# Fitting a nanobody to succinate dehydrogenase assembly factor 2

How do you cover a greasy patch ringed by charges? This largely helical site on mitochondrial succinate dehydrogenase assembly factor 2, from Strongyloididae, sets methionine, isoleucine and phenylalanine among lysines, glutamates and serines. Burying nonpolar surface usually pays, but polar groups that lose their water need new partners.

The target: MILLNTIKTIGASFSVVSKHNIYHTILKNAVSTDLKTKIIYKETDIQKQRARLYYQSKKRGILENDIIFGDFADEMLKSLSPKQLLEYDKIINGDTNEWDLFYYVTGRKEAPQEISKTSVFPIIKKFVSEKEGMNNCN

The starting nanobody: QVQLQESGGGLVQAGGSLRLSCKASGITVSDYQMTWYRQAPGKERELVALITNEGRILTVDSVKGRFTISRDNVQNTVYLEMNNLKPEDTAVYYCNAQSPYTDDEYWGQGTQVTVSS

This is the structural model for those sequences.
């Protein structure tokens, strides 16, 4: 089992500034022609969603999920496609309680089809599996 | 026009090896999340391995240690090296490219891998 309960709560509010800087930088660079403006506008909406999901991934309802989804966001969130970001949003902000979400992504409980058939869920599960392998303590 | 062309599939005995290639044109593979999927008869398409635009690799547990994804930016090609093949690896293997910034998604037509016992 992962020794998640030994990790102390860190003041995640201090990391919000760096996310705002990324967001403001992207918005500043969005001034262009009409065609490029449509592309840049779509990218800005994706970056807003990415920034919100980054924050929400680190602020779960149980410490285990703060760490698991926080680490996933640190390493993977900026590489997910818009489709995968939307799927991720629905998974972590949907109707699933925090303990079931933990059981699904660690493979301790089978996820319902609306989660398991998404393109992002296998990515989350594999990421978590790699972290458990790295922290394999009995 | 964007094209992903898979090659390298075929018939192989259990325990054998194959190397799949996904040659891309019209995109630069290092800008995309590049993914290998497979679909066995009567089953849903499943993720096998991916490499992100930043080079992070994930490989599913069922093929870990046997399959290796890699990327050659000069050849604009993504590979799946498959070793110690098992009959359950029999499937059509598909290359996929997804942008982290746009709705762009591209699929190859697939290459058949058949592993006989």
């Amino acid at each position: 089992m992962i020794l998640l309960n030994t990790i102390k709560t860190i003041g995640a509010s201090f990391s919000v500034v760096s996310k705002h800087n990324i967001y403001h930088t992207i918005l500043k660079n969005a001034v262009s022609t009409d065609l490029k403006t449509k592309i840049i506008y779509k990218e800005t909406d994706i970056q807003k969603q990415r920034a919100r999901l980054y924050y929400q991934s680190k602020k779960r309802g149980i410490l285990e999920n703060d760490i698991i989804f926080g680490d996933f966001a640190d390493e993977m969130l900026k590489s997910l496609s818009p489709k995968q970001l939307l799927e991720y949003d629905k998974i972590i902000n949907g109707d699933t309680n925090e303990w079931d979400l933990f059981y699904y992504v660690t493979g301790r409980k089978e996820a319902p089809q609306e989660i398991s058939k998404t393109s992002v869920f296998p990515i989350i599960k594999k990421f978590v599996s790699e972290k458990e392998g790295m922290n394999n303590c009995n | 026009q964007v094209q992903l062309q898979e090659s390298g599939g075929g018939l192989v005995q259990a325990g054998g090896s194959l190397r799949l290639s996904c040659k891309a044109s019209g995109i630069t593979v290092s800008d995309y999340q590049m993914t290998w999927y497979r679909q066995a008869p009567g089953k849903e398409r499943e993720l096998v391995a991916l490499i992100t635009n930043e080079g992070r690799i994930l490989t599913v547990d069922s093929v870990k240690g046997r399959f290796t994804i890699s990327r050659d930016n000069v050849q604009n090609t993504v590979y799946l090296e498959m070793n110690n093949l098992k009959p359950e690896d029999t499937a059509v293997y598909y290359c996929n490219a997804q942008s982290p910034y746009t709705d762009d998604e591209y699929w190859g037509q697939g290459t058949q891998v058949t592993v006989s016992s």

Every structure and outcome here is computed, not measured in a lab. Numbering runs sequentially along each chain rather than by an antibody scheme. Each variant edits the parent sequence, the best binder so far, and is compared with it.

## L to H at position 58, S to E at position 99

In the binder's CDR2 loop, L58 rests on target M76, I123 and K126. In CDR3, S99 grazes target S81 and P82.

Q: Which way do these edits shift affinity?

A: Sharply downward, by prediction. No reliable complex emerges, so the parent sequence stays. Losing a nonpolar contact may be responsible, but the edits are not separated.

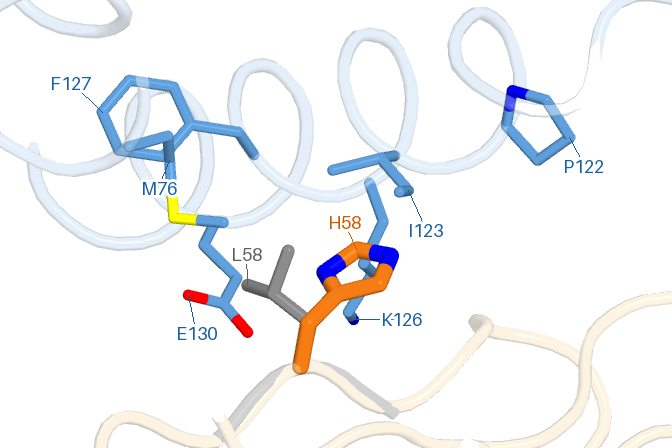
L to H at position 58 on the parent's pose, with the old side chain gray, the new one orange, and target residues including M76, I123 and K126 blue. Dashes in these pictures mark polar contacts in a single prediction; the discussion ignores those that don't recur across predictions.

## T to N at position 102

T102 in CDR3 only brushes target E43 and P82.

Q: True or false: this edit weakens the binder.

A: False; predicted binding strengthens, and the edit is kept. N102 merely skims target P82, so the contacts do not explain the gain.

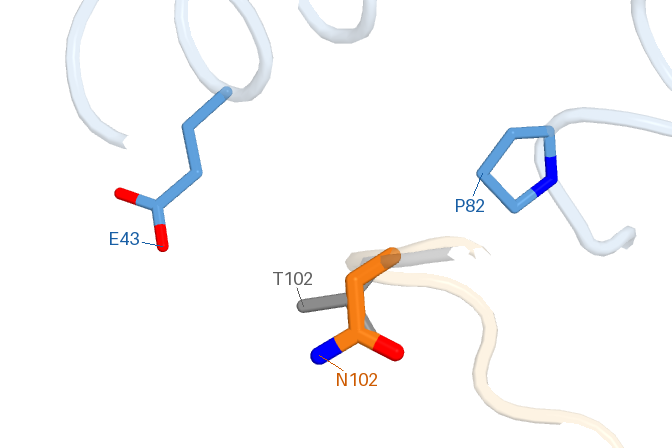
T to N at position 102, with target E43 and P82.

## Q to M at position 33, P to R at position 100

Q33 in CDR1 hydrogen-bonds to target Q84 and the S79 backbone. P100 in CDR3 lies against target S79, and its backbone hydrogen-bonds to target R50.

Q: Will these edits let the binder engage more strongly?

A: No, far less strongly in the prediction, and both are dropped. The pose is uncertain. Methionine cannot replace glutamine's hydrogen bonds, and arginine may repel target R50.

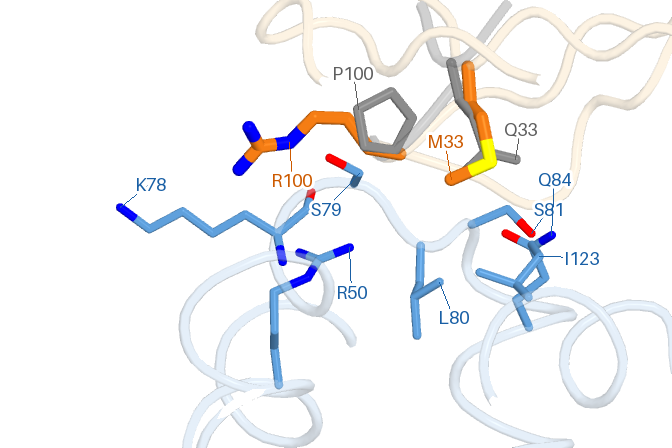
Q to M at position 33 and P to R at position 100, with target R50, S79 and Q84.

## L to G at position 50, I to K at position 57

In CDR2, L50 leans on target I123, while I57 hardly reaches target E130.

Q: I only have budget for improvements. Does this variant qualify?

A: It doesn't; computed binding plunges, with no dependable pose. Glycine removes the side chain covering target I123, a plausible cause, though the lysine may contribute.

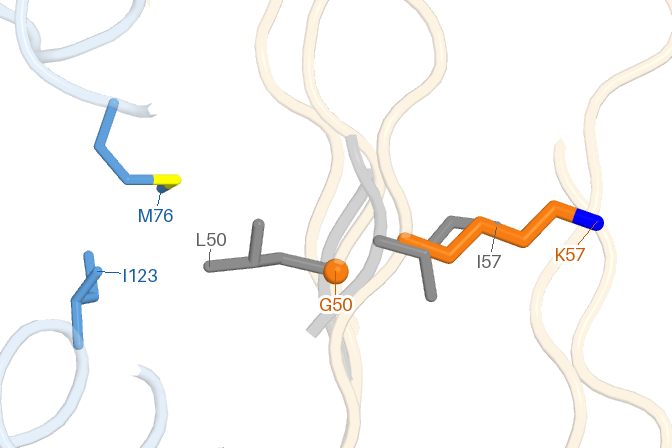
L to G at position 50 and I to K at position 57 on the parent's pose, with target M76 and I123.

## L to S at position 58, S to R at position 99

L58 now sits against target M76 and F127, and S99 still grazes target S81 and P82.

Q: In your opinion, does affinity go up or down?

A: Far down, the prediction says, and the variant is discarded. Its placement is unresolved. Serine may be too small and polar for the patch, or arginine too bulky for its spot.

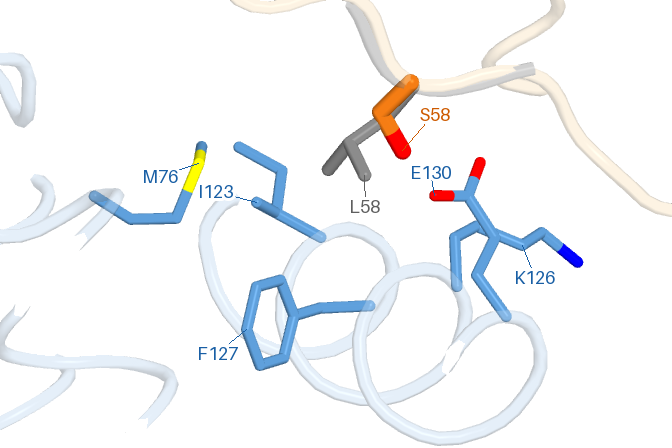
L to S at position 58 on the parent's pose, with target M76 and F127.

## S to V at position 99, Y to N at position 101

Both CDR3 residues make glancing contacts: S99 with target S81 and P82, Y101 with target E43, I46 and P82.

Q: Does this variant bind worse than the parent sequence?

A: Yes, it is predicted to bind far worse and is set aside. No convincing complex forms. Such light contacts explain little, though the loop's shape may change.

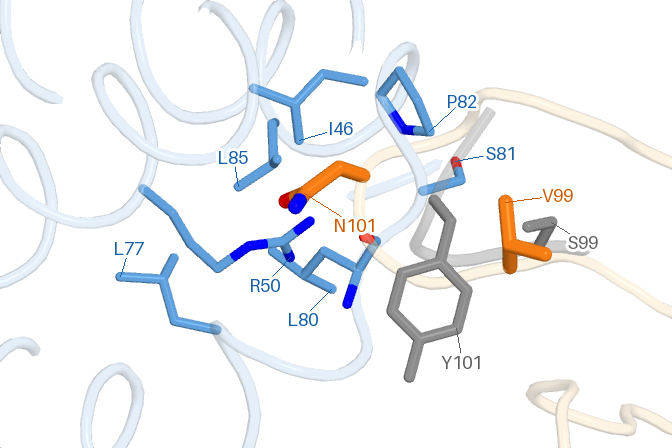
S to V at position 99 and Y to N at position 101 on the parent's pose, with target I46, S81 and P82.

## N to D at position 53

N53 in CDR2 hydrogen-bonds to target S79.

Q: Predict the direction in which affinity moves.

A: Downward; expected affinity drops steeply, so the parent sequence stands. There is no trustworthy pose to explain why, although a new charge may be costly in this context.

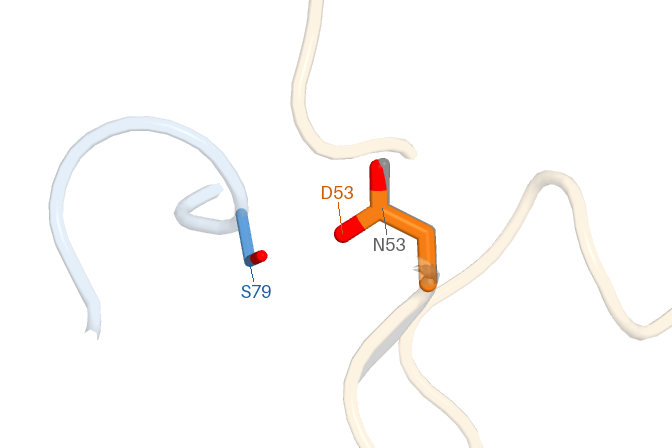
N to D at position 53 on the parent's pose, with target S79.

## T to D at position 59, Y to E at position 101

The backbone of T59 in CDR2 hydrogen-bonds to target E130. Y101 brushes target E43, I46 and P82.

Q: True or false: these edits make a weaker binder.

A: False; modelled binding is much stronger, and both carry forward. D59 has no stable target contact, and E101 just skims target P82. Framework L47 gains packing against target P122 and K126, while binder D61 loses its hydrogen bond to target S129. The binder may settle differently, but neither edit alone can be credited.

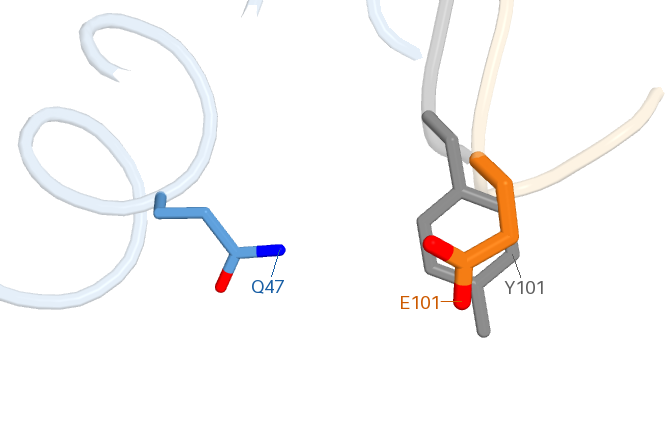
Y to E at position 101, with target Q47.

## N to D at position 53, Q to V at position 98

N53 still hydrogen-bonds to target S79. Q98 in CDR3 presses against target S81 and hydrogen-bonds to it.

Q: Will this pair let the binder engage more strongly?

A: Yes, by prediction, and both join the parent sequence. D53 keeps the hydrogen bond, while V98 keeps only the packing. Binder L58 gains contact with target K126, and binder D103 loses its salt bridge to target K42. Since D53 alone fares badly in the earlier parent, its effect seems to depend on V98 or the intervening edits.

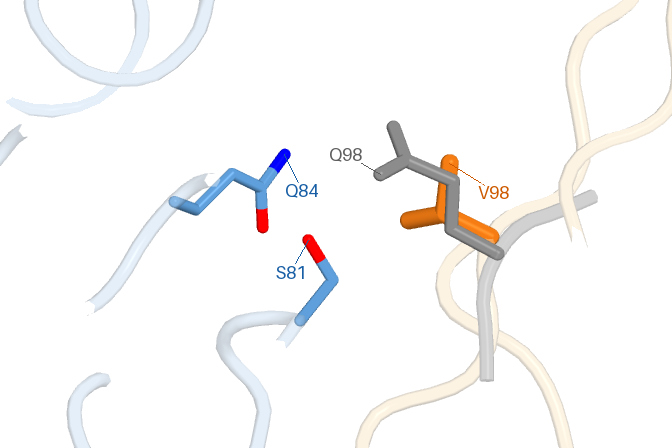
Q to V at position 98, with target S81 and Q84.

## L to E at position 50, T to K at position 52

In CDR2, L50 covers target I123, and T52 meets target M76 and S79.

Q: Does this variant earn a place in a budget reserved for better binders?

A: It doesn't; predicted binding falls heavily, leaving no credible pose. Burying charges against isoleucine and methionine is probably expensive.

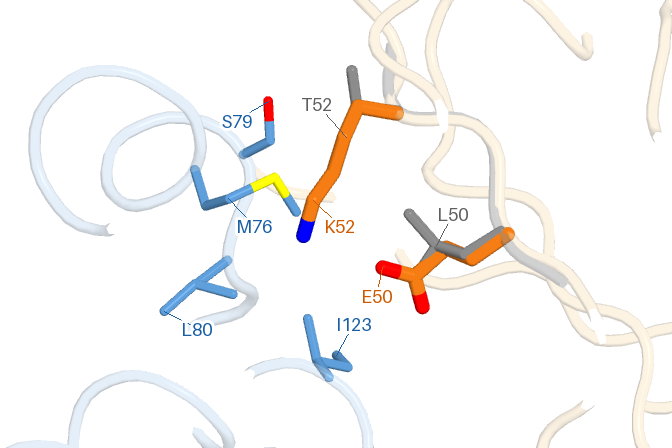
L to E at position 50 and T to K at position 52 on the parent's pose, with target M76, S79 and I123.

## P to T at position 100

P100 touches target S79 and holds target R50 through a backbone hydrogen bond.

Q: What's your view: does this push affinity up or down?

A: Down, by a large computed margin, so proline stays. T100 makes the same contacts, which leaves the loss unexplained.

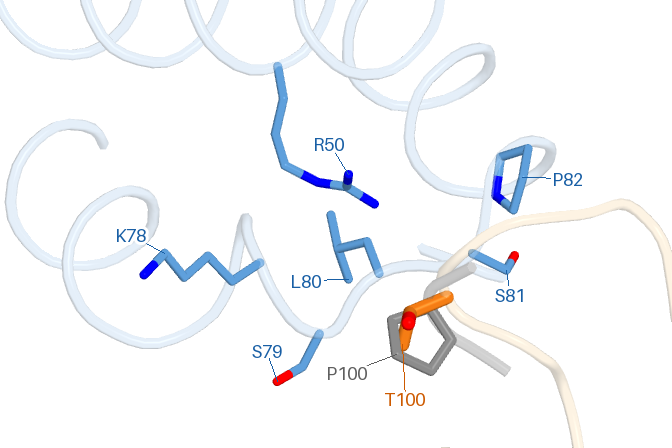
P to T at position 100, with target R50 and S79.

## E to I at position 54, P to N at position 100

E54 in CDR2 lies along target K78 and forms a salt bridge with it. P100 contacts target R50 and S79.

Q: Is this a worse binder than the parent sequence?

A: No, predicted binding is about the same, and the parent sequence remains. I54 loses the bridge and only grazes target E75 and S79. N100 keeps proline's contacts and adds a hydrogen bond to the target's K78 backbone, while binder S62 gains one to target K126. Gains and losses may cancel.

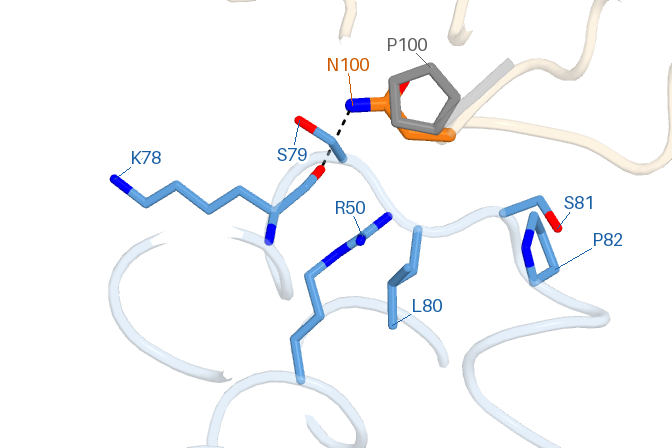
P to N at position 100, with target R50, K78 and S79.

## D to T at position 53, P to R at position 100

D53 hydrogen-bonds to target S79, while P100 meets target S79 and R50.

Q: Which direction does affinity take?

A: Downward; a large drop is predicted, and neither edit stays. R100 preserves proline's contacts, but T53 has no lasting partner. Binder E54 loses its bridge to target K78, and binder L58 leaves target K126, suggesting that CDR2 loosens.

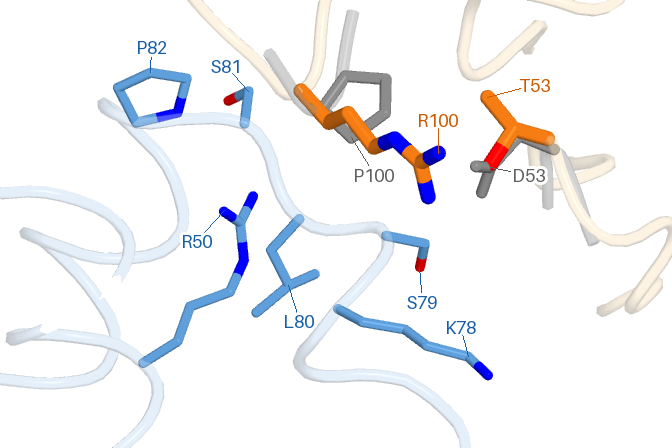
D to T at position 53 and P to R at position 100, with target R50, K78 and S79.

## L to Y at position 58, N to T at position 102

L58 nestles among target M76, K126 and F127, while N102 skims target P82.

Q: True or false: this pair weakens binding.

A: True, and severely in the prediction, so both are rejected. No clear pose results. Tyrosine may crowd the patch, and restoring T102 reverses an earlier gain.

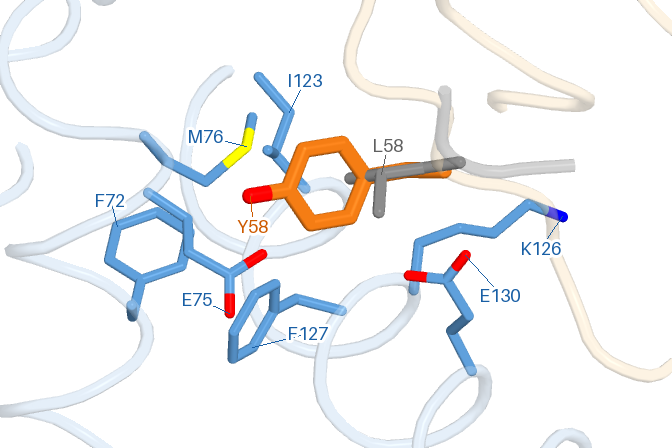
L to Y at position 58 on the parent's pose, with target M76, K126 and F127.

## L to F at position 58

This edit changes only the leucine facing target M76, K126 and F127.

Q: Will phenylalanine engage the target more strongly?

A: No, modelled binding is far weaker, and leucine stays. The binder cannot be placed reliably. Phenylalanine is also nonpolar, so size or shape is the likely problem.

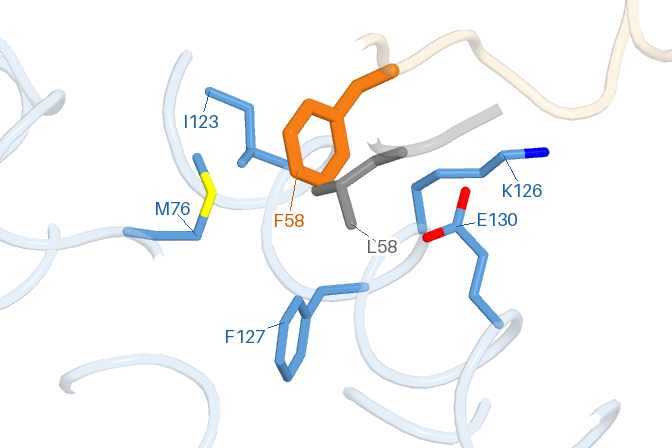
L to F at position 58 on the parent's pose, with target M76, K126 and F127.

## L to I at position 58

L58, against target M76, K126 and F127, gives way to its isomer.

Q: If I can only fund improvements, does this qualify?

A: It doesn't; predicted binding goes down, though less than with phenylalanine. I58 touches the same residues, and binder D103 regains its bridge to target K42. The contacts do not explain the loss; branching nearer the backbone may fit less well.

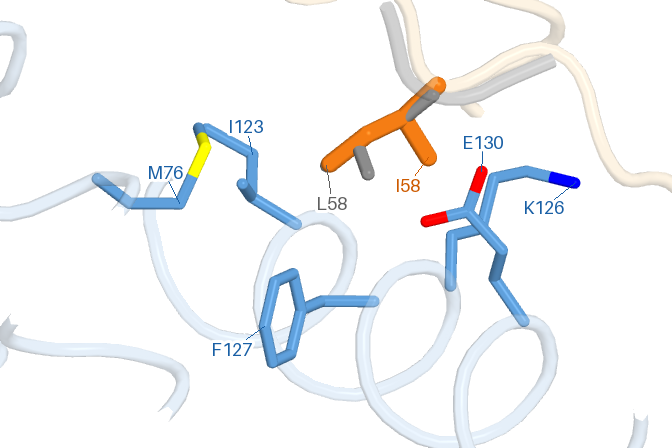
L to I at position 58, with target M76, K126 and F127.

## The resulting design

The best design overall: QVQLQESGGGLVQAGGSLRLSCKASGITVSDYQMTWYRQAPGKERELVALITDEGRILDVDSVKGRFTISRDNVQNTVYLEMNNLKPEDTAVYYCNAVSPENDDEYWGQGTQVTVSS

It carries N to D at position 53, T to D at position 59, Q to V at position 98, Y to E at position 101 and T to N at position 102. Its interface is confidently modelled, and its predicted binding is far better than the starting nanobody's.

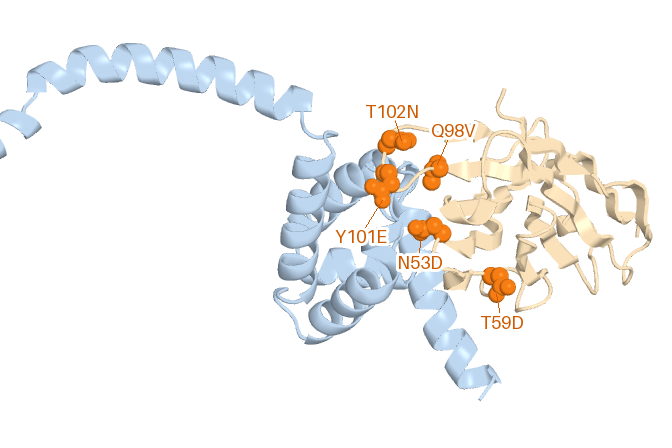
The final complex, target pale blue and binder pale orange, with side chains that differ from the start as orange spheres.

## What this target wants

The predictions favor aliphatic side chains on the greasy patch: binder L58 against target M76 and F127, and binder L47 and L50 against target I123. Leucine at position 58 has the clearest support, beating both isoleucine and phenylalanine in single edits.

Polar partners surround that core. Binder Q33 and D53 hydrogen-bond to target S79, and the P100 backbone to target R50. Binder E54 pairs with target K78, binder R56 with target E75 and E130, and binder D61 with target K126.

The predicted gains come with N102, with D59 and E101 together, and with D53 and V98 together. The predictions argue against aromatics at position 58 and threonine at position 100. Less certainly, because these edits come in pairs, they also disfavor polar residues at position 58, glycine at 50, charges at 50 and 52, arginine at 100, and replacing Q33 or S99.